Shaping a nanobody against a Haemophilus tetratricopeptide repeat protein

Our target is a tetratricopeptide repeat protein from Haemophilus, possibly just one domain of it: SFQSTAWADTLEQQFQQGLTAYEQSDYQTAFKLWLPVAEQGYAEAKFNLSVMYAKGQGVKQDDVEAVKWYRKAAEQGVANAQVILGFSYLLGKGVQVNKSLAKEWFGKACD

Our starting binder is a nanobody, numbered sequentially along its chain: EVQLVESGGGVVQPGGSLRLSCVASRITLRNRIIAWYRQTPGNQRDWLATIAPLDVTFYADSVKGRFTVSRDNAKNTVYLQMNSLRPEDTALYYCRDMMRGYWGQGTLVTVSS

Modelled complex:
């Protein structure tokens, strides 16, 4: 639809602004820009928020919150998120260890 | 076509250190998940460490605290720094592109006194 096209262009622009800030180590700006982009469904922003929570960049470190965002990106087919979610279950980072789920997520990333 | 090439293996005494390199051709490693594995004869390849975009890392319990994975995007290279090596670390070491399943040929590490 008309609004969907404009929405997608705006999300991509905001995503790229966040990436520029992140690459300059301006994590507060990157988080501020990526959070609303991720909440509006942009899969790569969900992945990047996951990393920011996992590493405490611009936000207090939190493995549980990181996994929440990794899962959202993984459910949208982001292969990087699927692999990382696999490792999260394998190692019990932010979730309880579950080797069966780890194997399933690794398998999806290879699809 | 796409190749991952490991190097830096060799013979070292227990307690020693080695740094392995994984260099890629025809792909940029910046946005890839690269993992290190090792294999002894007659056994499956064992996962050791993983580095993902934005330098998220994971380690197997058997190597945590002794091995460090890192990436140099300018050289398109992933490293495995191995410290406090033990005889049981003797193995053929591989890097792997986790998204595509590519493997290198491996680099041999022998830890013996």
């Amino acid at each position: 639809s008309f609004q969907s096209t404009a929405w997608a262009d705006t999300l991509e622009q905001q995503f790229q602004q966040g990436l520029t800030a992140y690459e300059q180590s301006d994590y507060q700006t990157a988080f501020k820009l990526w959070l609303p982009v991720a909440e509006q469904g942009y899969a790569e922003a969900k992945f990047n928020l996951s990393v920011m929570y996992a590493k405490g960049q611009g936000v207090k470190q939190d493995d549980v919150e990181a996994v929440k965002w990794y899962r959202k990106a993984a459910e949208q087919g982001v292969a990087n998120a699927q692999v990382i979610l696999g490792f999260s279950y394998l190692l019990g980072k932010g979730v309880q260890v579950n080797k069966s789920l780890a194997k399933e997520w690794f398998g999806k990333a290879c699809d | 076509e796409v190749q991952l090439v490991e190097s830096g293996g060799g013979v070292v005494q227990p307690g020693g250190s080695l740094r392995l390199s994984c260099v890629a051709s025809r792909i940029t490693l910046r946005n890839r998940i690269i993992a290190w594995y090792r294999q002894t004869p007659g056994n499956q390849r064992d996962w050791l460490a993983t580095i993902a975009p934005l330098d998220v890392t994971f380690y197997a319990d058997s190597v945590k605290g002794r091995f460090t994975v890192s990436r140099d995007n300018a050289k398109n290279t992933v490293y495995l720094q191995m410290n406090s090596l033990r005889p049981e670390d003797t193995a053929l070491y591989y890097c792997r592109d986790m998204m595509r399943g590519y493997w290198g040929q491996g680099t041999l590490v022998t830890v013996s006194s």

Every structure and binding effect here is predicted by computation, and none has been measured.

We begin with L54Q, in the binder's CDR2. Leu54 rests against the target's Tyr22, Asn48 and Val51, and its backbone hydrogen-bonds to the target's Lys55. Compared with the parent sequence, our best design so far, this variant is predicted to bind worse. Glutamine keeps the backbone bond and adds a hydrogen bond to Tyr22, but loses Asn48. The new bond apparently cannot pay for putting a polar amide where a hydrophobic side chain sat.

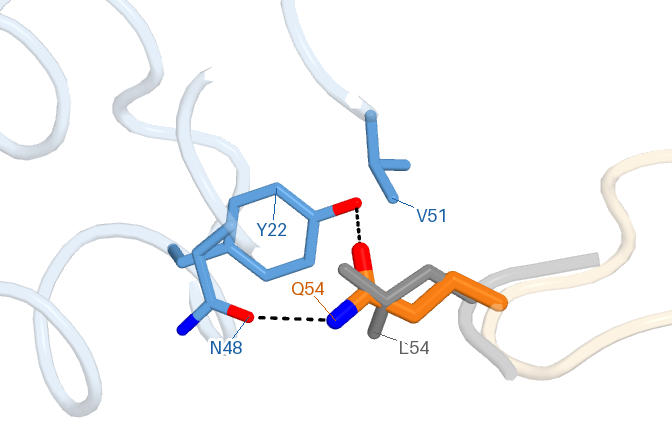
L54Q, with the old side chain in gray, the new one in orange, and the target's Tyr22, Asn48 and Val51 in blue. The close-ups each come from a single predicted structure, whose polar contacts are dashed; the description keeps to bonds found in a majority of the models.

L54W replaces that same leucine, lying against the target's Tyr22, Asn48 and Val51, with a large aromatic group. Relative to the parent sequence, it is expected to bind far worse. Tryptophan reaches the same partners and keeps the bond to Lys55, so the contacts alone do not explain this. Its rigid double ring may simply fit the space poorly.

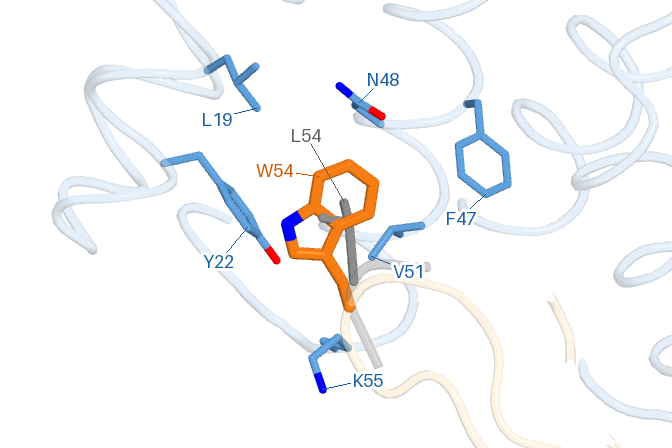
L54W, with target residues Leu19, Tyr22, Phe47, Asn48, Val51 and Lys55.

Now consider T50R, also in CDR2, where the binder's Thr50 touches the target's Phe87. If we made this mutation, predicted binding would be severely compromised. The variant cannot be placed on the target with confidence, so we cannot say what arginine touches. Plausibly, a long, charged side chain has no room beside this hydrophobic surface.

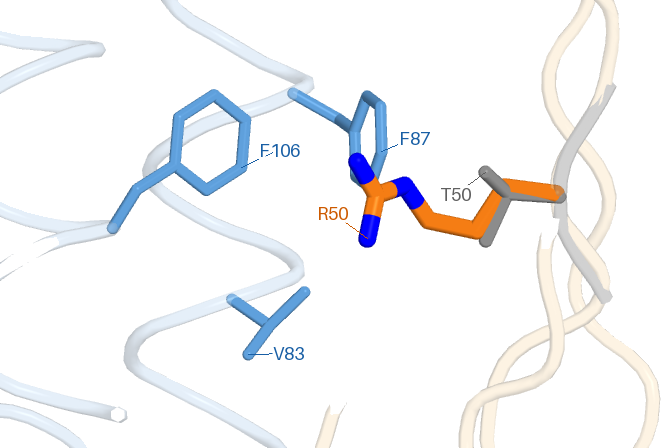
T50R, overlaid on the parent sequence's pose, with target residues Val83, Phe87 and Phe106.

A52V adds two methyl groups to a CDR2 alanine that contacts the target's Ile84. Set against the parent sequence, its predicted binding is better. Valine keeps Ile84 and also reaches Asn80, probably filling space that alanine leaves empty. Elsewhere, the binder's Met99 gains the target's Ala109, while the binder's Pro53 and Phe58 lose Phe47 and Lys93, respectively. We carry A52V forward in the parent sequence.

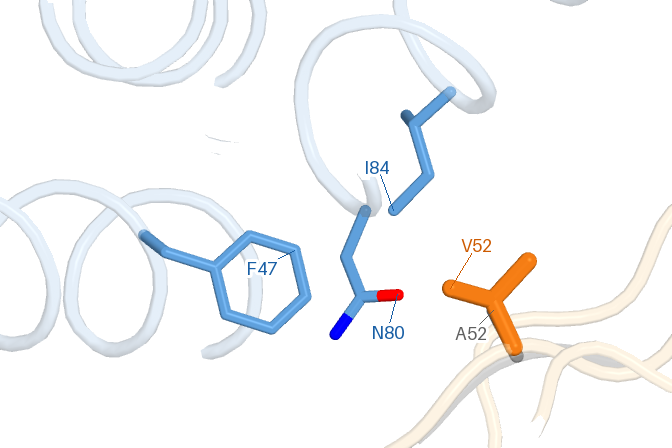
A52V, with target residues Phe47, Asn80 and Ile84.

T50S takes a methyl group off the threonine beside the target's Phe87. Relative to the parent sequence, it is predicted to bind worse. Serine still touches Phe87, and the binder's Phe58 regains the target's Lys93, so no lost partner accounts for the result. Threonine's methyl may make a snugger, less polar fit against the ring.

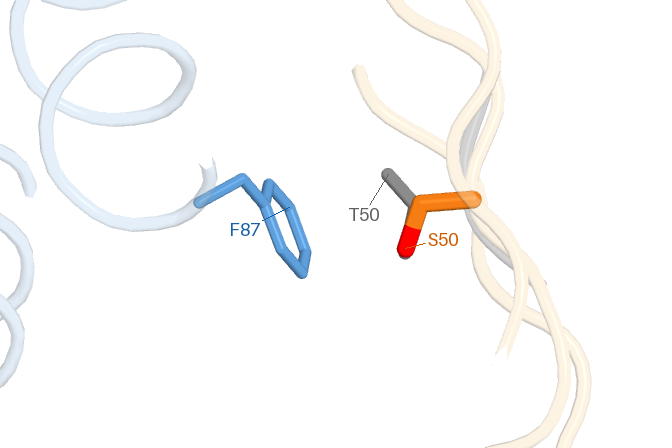
T50S, with target residue Phe87.

L54G removes the side chain of Leu54, which in the current parent sequence meets the target's Tyr22, Phe47, Asn48 and Val51. With this mutation, we would expect binding to be badly weakened. All those contacts disappear, as does the one between the binder's Met99 and the target's Ala109. The backbone bond to Lys55 survives, which suggests that it cannot substitute for side-chain packing. Glycine may also loosen the loop.

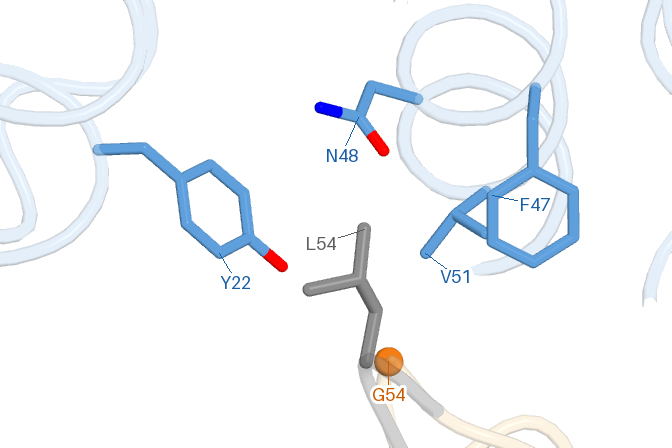
L54G, with target residues Tyr22, Phe47, Asn48 and Val51.

Further along CDR2 we come to F58L. The binder's Phe58 lies across a hydrophobic patch formed by the target's Ile84, Phe87 and Leu91. Compared with the parent sequence, the variant's computed binding is far worse. Leucine keeps Phe87 and Leu91 but misses Ile84. Other contacts shift too: the binder's framework Trp47 picks up Leu91, Val52 trades Asn80 for Phe47, and Met99 loses Ala109. Leucine seems unable to cover the patch as a flat ring does.

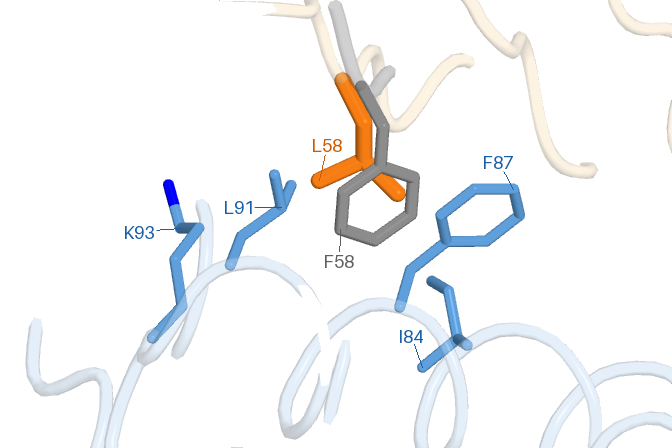
F58L, with target residues Ile84, Phe87, Leu91 and Lys93.

L54I puts an isomer in place of the leucine that touches the target's Tyr22, Phe47, Asn48 and Val51. Relative to the parent sequence, it is predicted to bind much more weakly. Isoleucine retains only Tyr22, plus the backbone bond to Lys55. The two side chains have the same atoms, so shape is the likely cause: isoleucine branches right next to the backbone, and leucine one carbon further out.

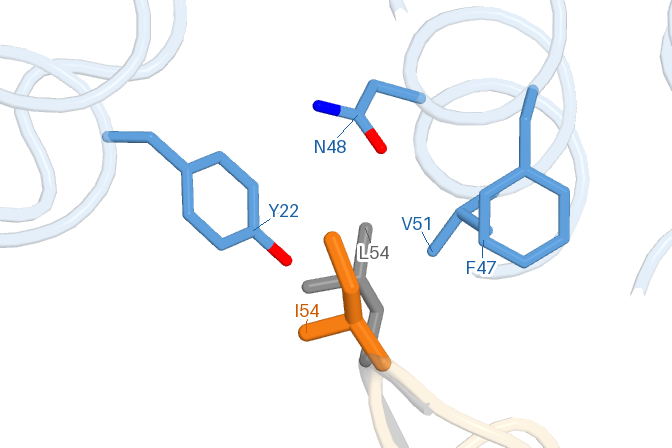
L54I, with target residues Tyr22, Phe47, Asn48 and Val51.

L54V offers a shorter hydrophobic side chain to those same neighbors of Leu54. If this mutation were made, modelled binding would fall sharply. Valine holds the target's Phe47 and Val51 and the bond to Lys55, but gives up Tyr22 and Asn48. The binder's Ile33 also loses the target's Asn80. Like isoleucine, valine branches early and appears to fill only part of the site.

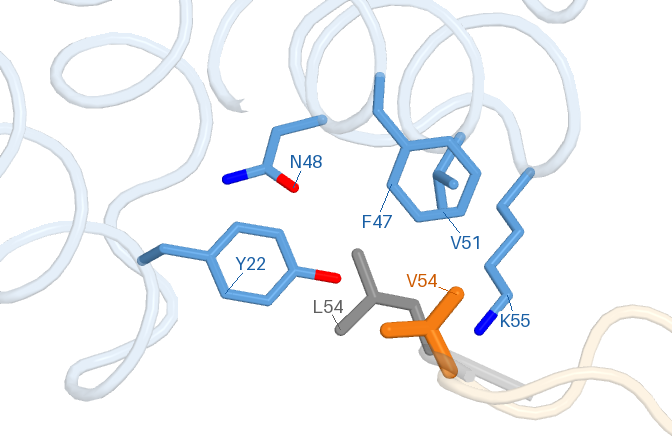
L54V, with target residues Tyr22, Phe47, Asn48, Val51 and Lys55.

V56A trims a CDR2 valine that spans the target's Val51 and Ile84. Against the parent sequence, its predicted binding is far worse. Alanine reaches only Val51, and the binder's Val52 loses the target's Asn80. The binder's Arg30 gains a salt bridge to the target's Glu23, and Pro53 regains Phe47, but these do not rescue the variant. The likely cost is a gap between two hydrophobic target residues.

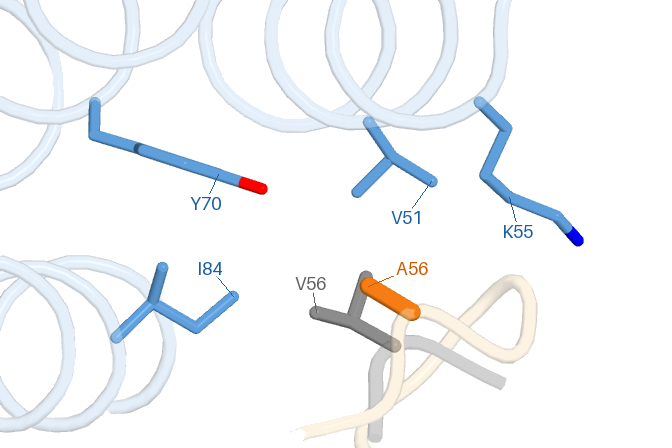
V56A, with target residues Val51, Lys55, Tyr70 and Ile84.

F58I exchanges the ring lying over the target's Ile84, Phe87 and Leu91 for a branched aliphatic group. Relative to the parent sequence, it is expected to bind far worse. Isoleucine keeps Ile84 and Phe87 but loses Leu91, while the binder's Val52 gains the target's Phe47. Notice that leucine misses one end of this patch and isoleucine the other. Neither seems broad enough to span it.

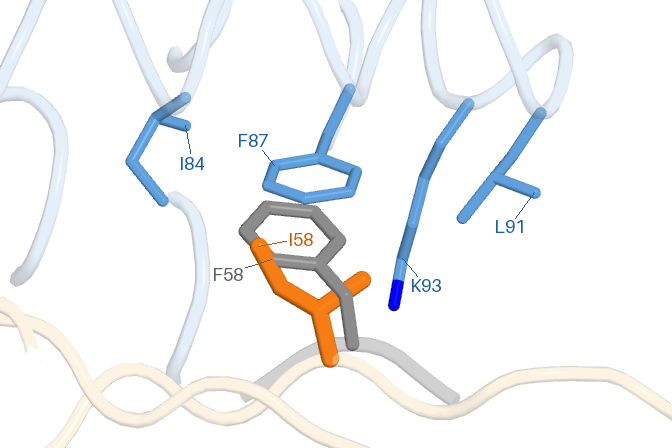
F58I, with target residues Ile84, Phe87, Leu91 and Lys93.

M99L takes us to CDR3, where the binder's Met99 touches the target's Ala109. With this mutation, binding is predicted to improve. Leucine keeps Ala109, and the neighboring Met98 of the binder now reaches the target's Phe106. A less flexible hydrophobic side chain may help settle the loop against the target's helices. M99L joins A52V in the parent sequence.

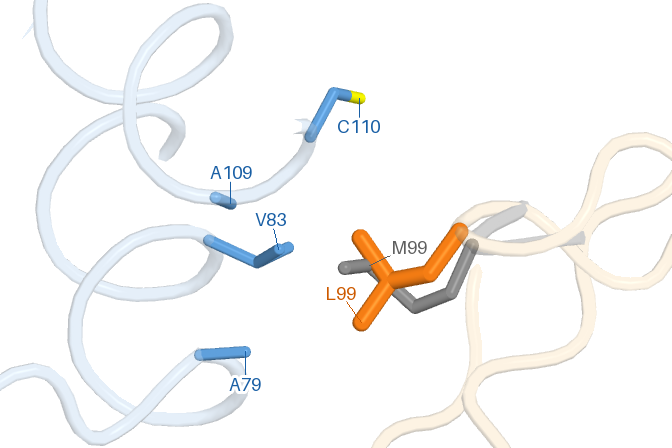
M99L, with target residues Ala79, Val83, Ala109 and Cys110.

F58W enlarges the aromatic side chain that covers the target's Ile84, Phe87 and Leu91. Compared with the parent sequence, its computed binding is far worse. Tryptophan keeps Phe87 and Leu91 but swaps Ile84 for Ser88. The binder's Asp55 loses a backbone hydrogen bond to the target's Lys55, and Met98 loses both Phe87 and Phe106. The larger ring may be nudging the binder out of position, so being aromatic does not seem sufficient.

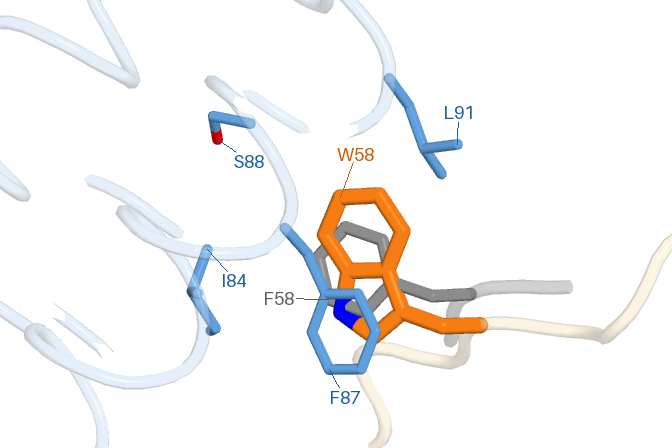
F58W, with target residues Ile84, Phe87, Ser88 and Leu91.

V52L lengthens the valine that sits against the target's Asn80 and Ile84. Relative to the parent sequence, it is predicted to bind about the same. Leucine keeps both partners and adds Val83. Valine may already supply the useful bulk, leaving little to gain from further reach. We stay with Val52.

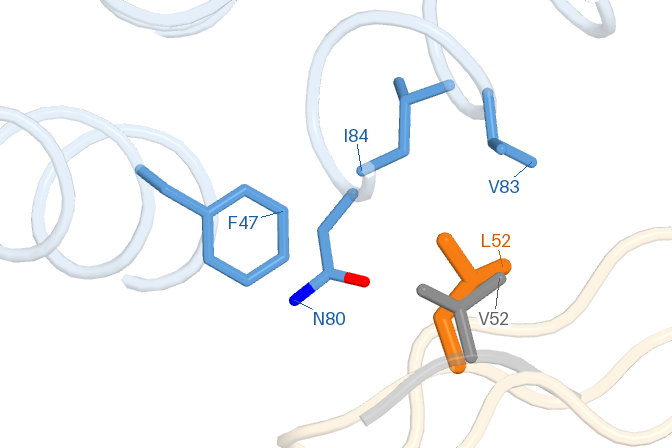
V52L, with target residues Phe47, Asn80, Val83 and Ile84.

M98A cuts back a CDR3 methionine that touches the target's Val83, Phe87 and Phe106. If we made this mutation, predicted binding would be essentially untouched. Yet alanine has no stable contact with the target. Methionine apparently contributes little overall, perhaps because ordering its flexible chain costs about as much as its contacts return. The parent sequence keeps Met98.

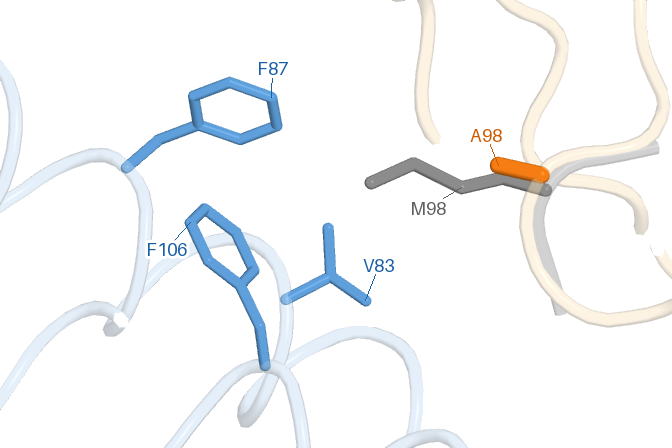
M98A, with target residues Val83, Phe87 and Phe106.

F58M puts a flexible chain in place of the ring on the target's Ile84, Phe87 and Leu91. Set against the parent sequence, its predicted binding is worse. Methionine holds Phe87 and Leu91 but loses Ile84. The binder's Trp47 picks up Leu91, and Met98 loses Phe106. The setback is milder than for the other replacements we have seen here, possibly because methionine can adapt to the patch, though it still covers it incompletely.

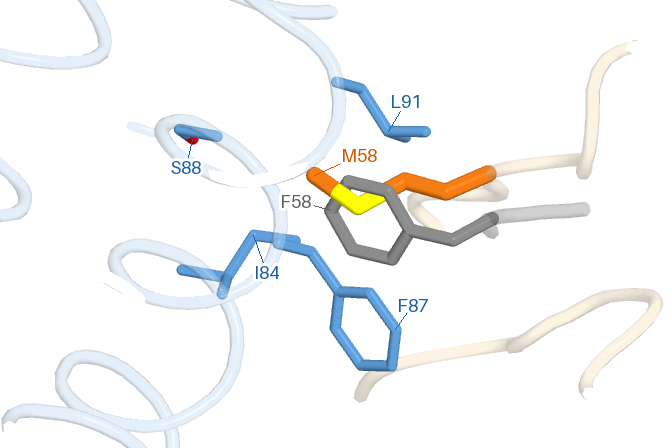
F58M, with target residues Ile84, Phe87, Ser88 and Leu91.

M98F makes the opposite exchange, at the methionine beside the target's Val83, Phe87 and Phe106. Relative to the parent sequence, it is expected to bind better. The partners are unchanged, so the explanation may lie in how well they are touched. A rigid ring offers a broad face to the target's two phenylalanines and has less freedom to lose on binding. We carry M98F forward alongside A52V/M99L.

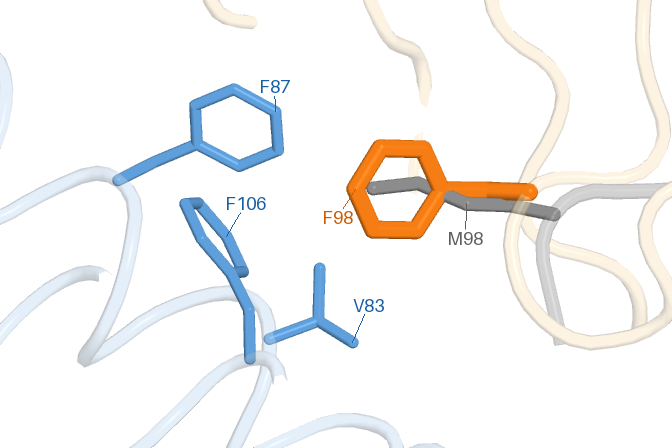
M98F, with target residues Val83, Phe87 and Phe106.

L99V shortens the leucine that now contacts the target's Val83 and Ala109. With this mutation, modelled binding would be roughly unchanged. Valine only grazes Val83, Ala109 and Cys110. Close packing may matter less here than having a compact hydrophobic side chain, which would fit the earlier gain over methionine. Leu99 stays.

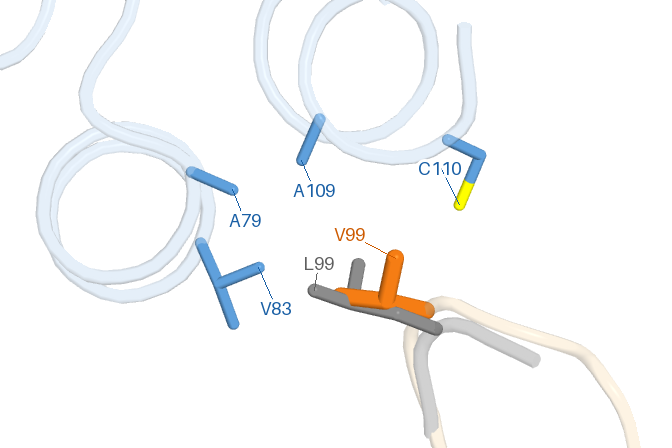
L99V, with target residues Ala79, Val83, Ala109 and Cys110.

I33K introduces a charge in CDR1, where the binder's Ile33 lies against the target's Asn80 and Val83. Compared with the parent sequence, its predicted binding is far worse. Lysine keeps both contacts and adds a hydrogen bond to Asn80, and the binder's Leu99 gains the target's Cys110. The contacts look favorable and do not explain the loss. One possibility is that shedding water from the charged amine costs more than the hydrogen bond repays.

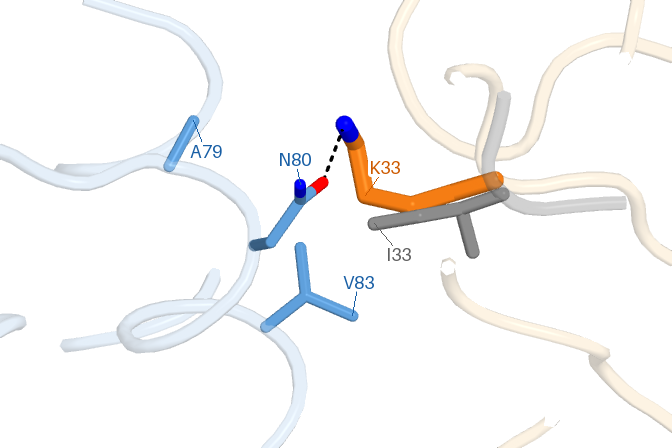
I33K, with target residues Ala79, Asn80 and Val83.

The best design overall is therefore A52V/M98F/M99L. It is predicted to bind far better than the starting nanobody, and its interface is modelled with confidence.

Here is its sequence: EVQLVESGGGVVQPGGSLRLSCVASRITLRNRIIAWYRQTPGNQRDWLATIVPLDVTFYADSVKGRFTVSRDNAKNTVYLQMNSLRPEDTALYYCRDFLRGYWGQGTLVTVSS

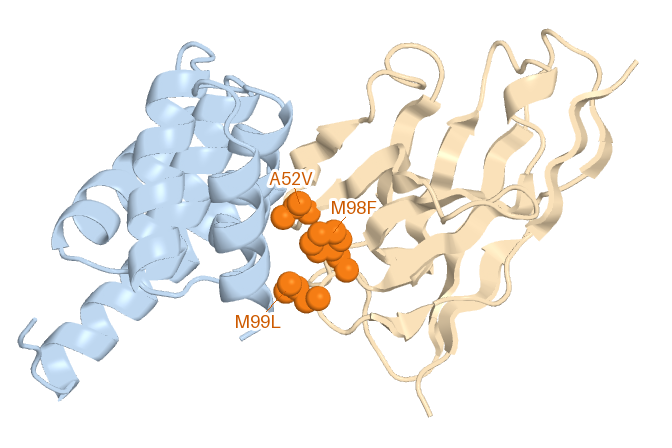
The whole final complex, with the target in pale blue, the binder in pale orange and the A52V/M98F/M99L side chains as orange spheres.

So what does this target want? The predictions favor hydrophobic side chains closely matched to its helical surface, with CDR2 carrying much of the interface. They favor leucine at binder position 54, against the target's Phe47, Asn48 and Val51 and with a backbone bond to Lys55, and phenylalanine at 58, across Ile84, Phe87 and Leu91. Every replacement tried at either position weakens predicted binding. Between them, the binder's Val56 bridges the target's Val51 and Ile84. Threonine is preferred at 50, beside the target's Phe87, and isoleucine at 33, against Asn80 and Val83. The binder's Trp47 and Pro53 also make contact, but remain untested.

There is more latitude elsewhere. The predictions favor valine or leucine at binder position 52, against the target's Asn80 and Ile84, and either of them at 99, near Val83 and Ala109. At 98 they favor phenylalanine, facing the target's Val83, Phe87 and Phe106.

They argue against long, positively charged side chains at binder positions 33 and 50, tryptophan at 54 and 58, and smaller residues at 50, 54, 56 and 58. They also argue against trading a hydrophobic side chain for a hydrogen bond: on this surface, a close nonpolar fit is predicted to serve the binder better.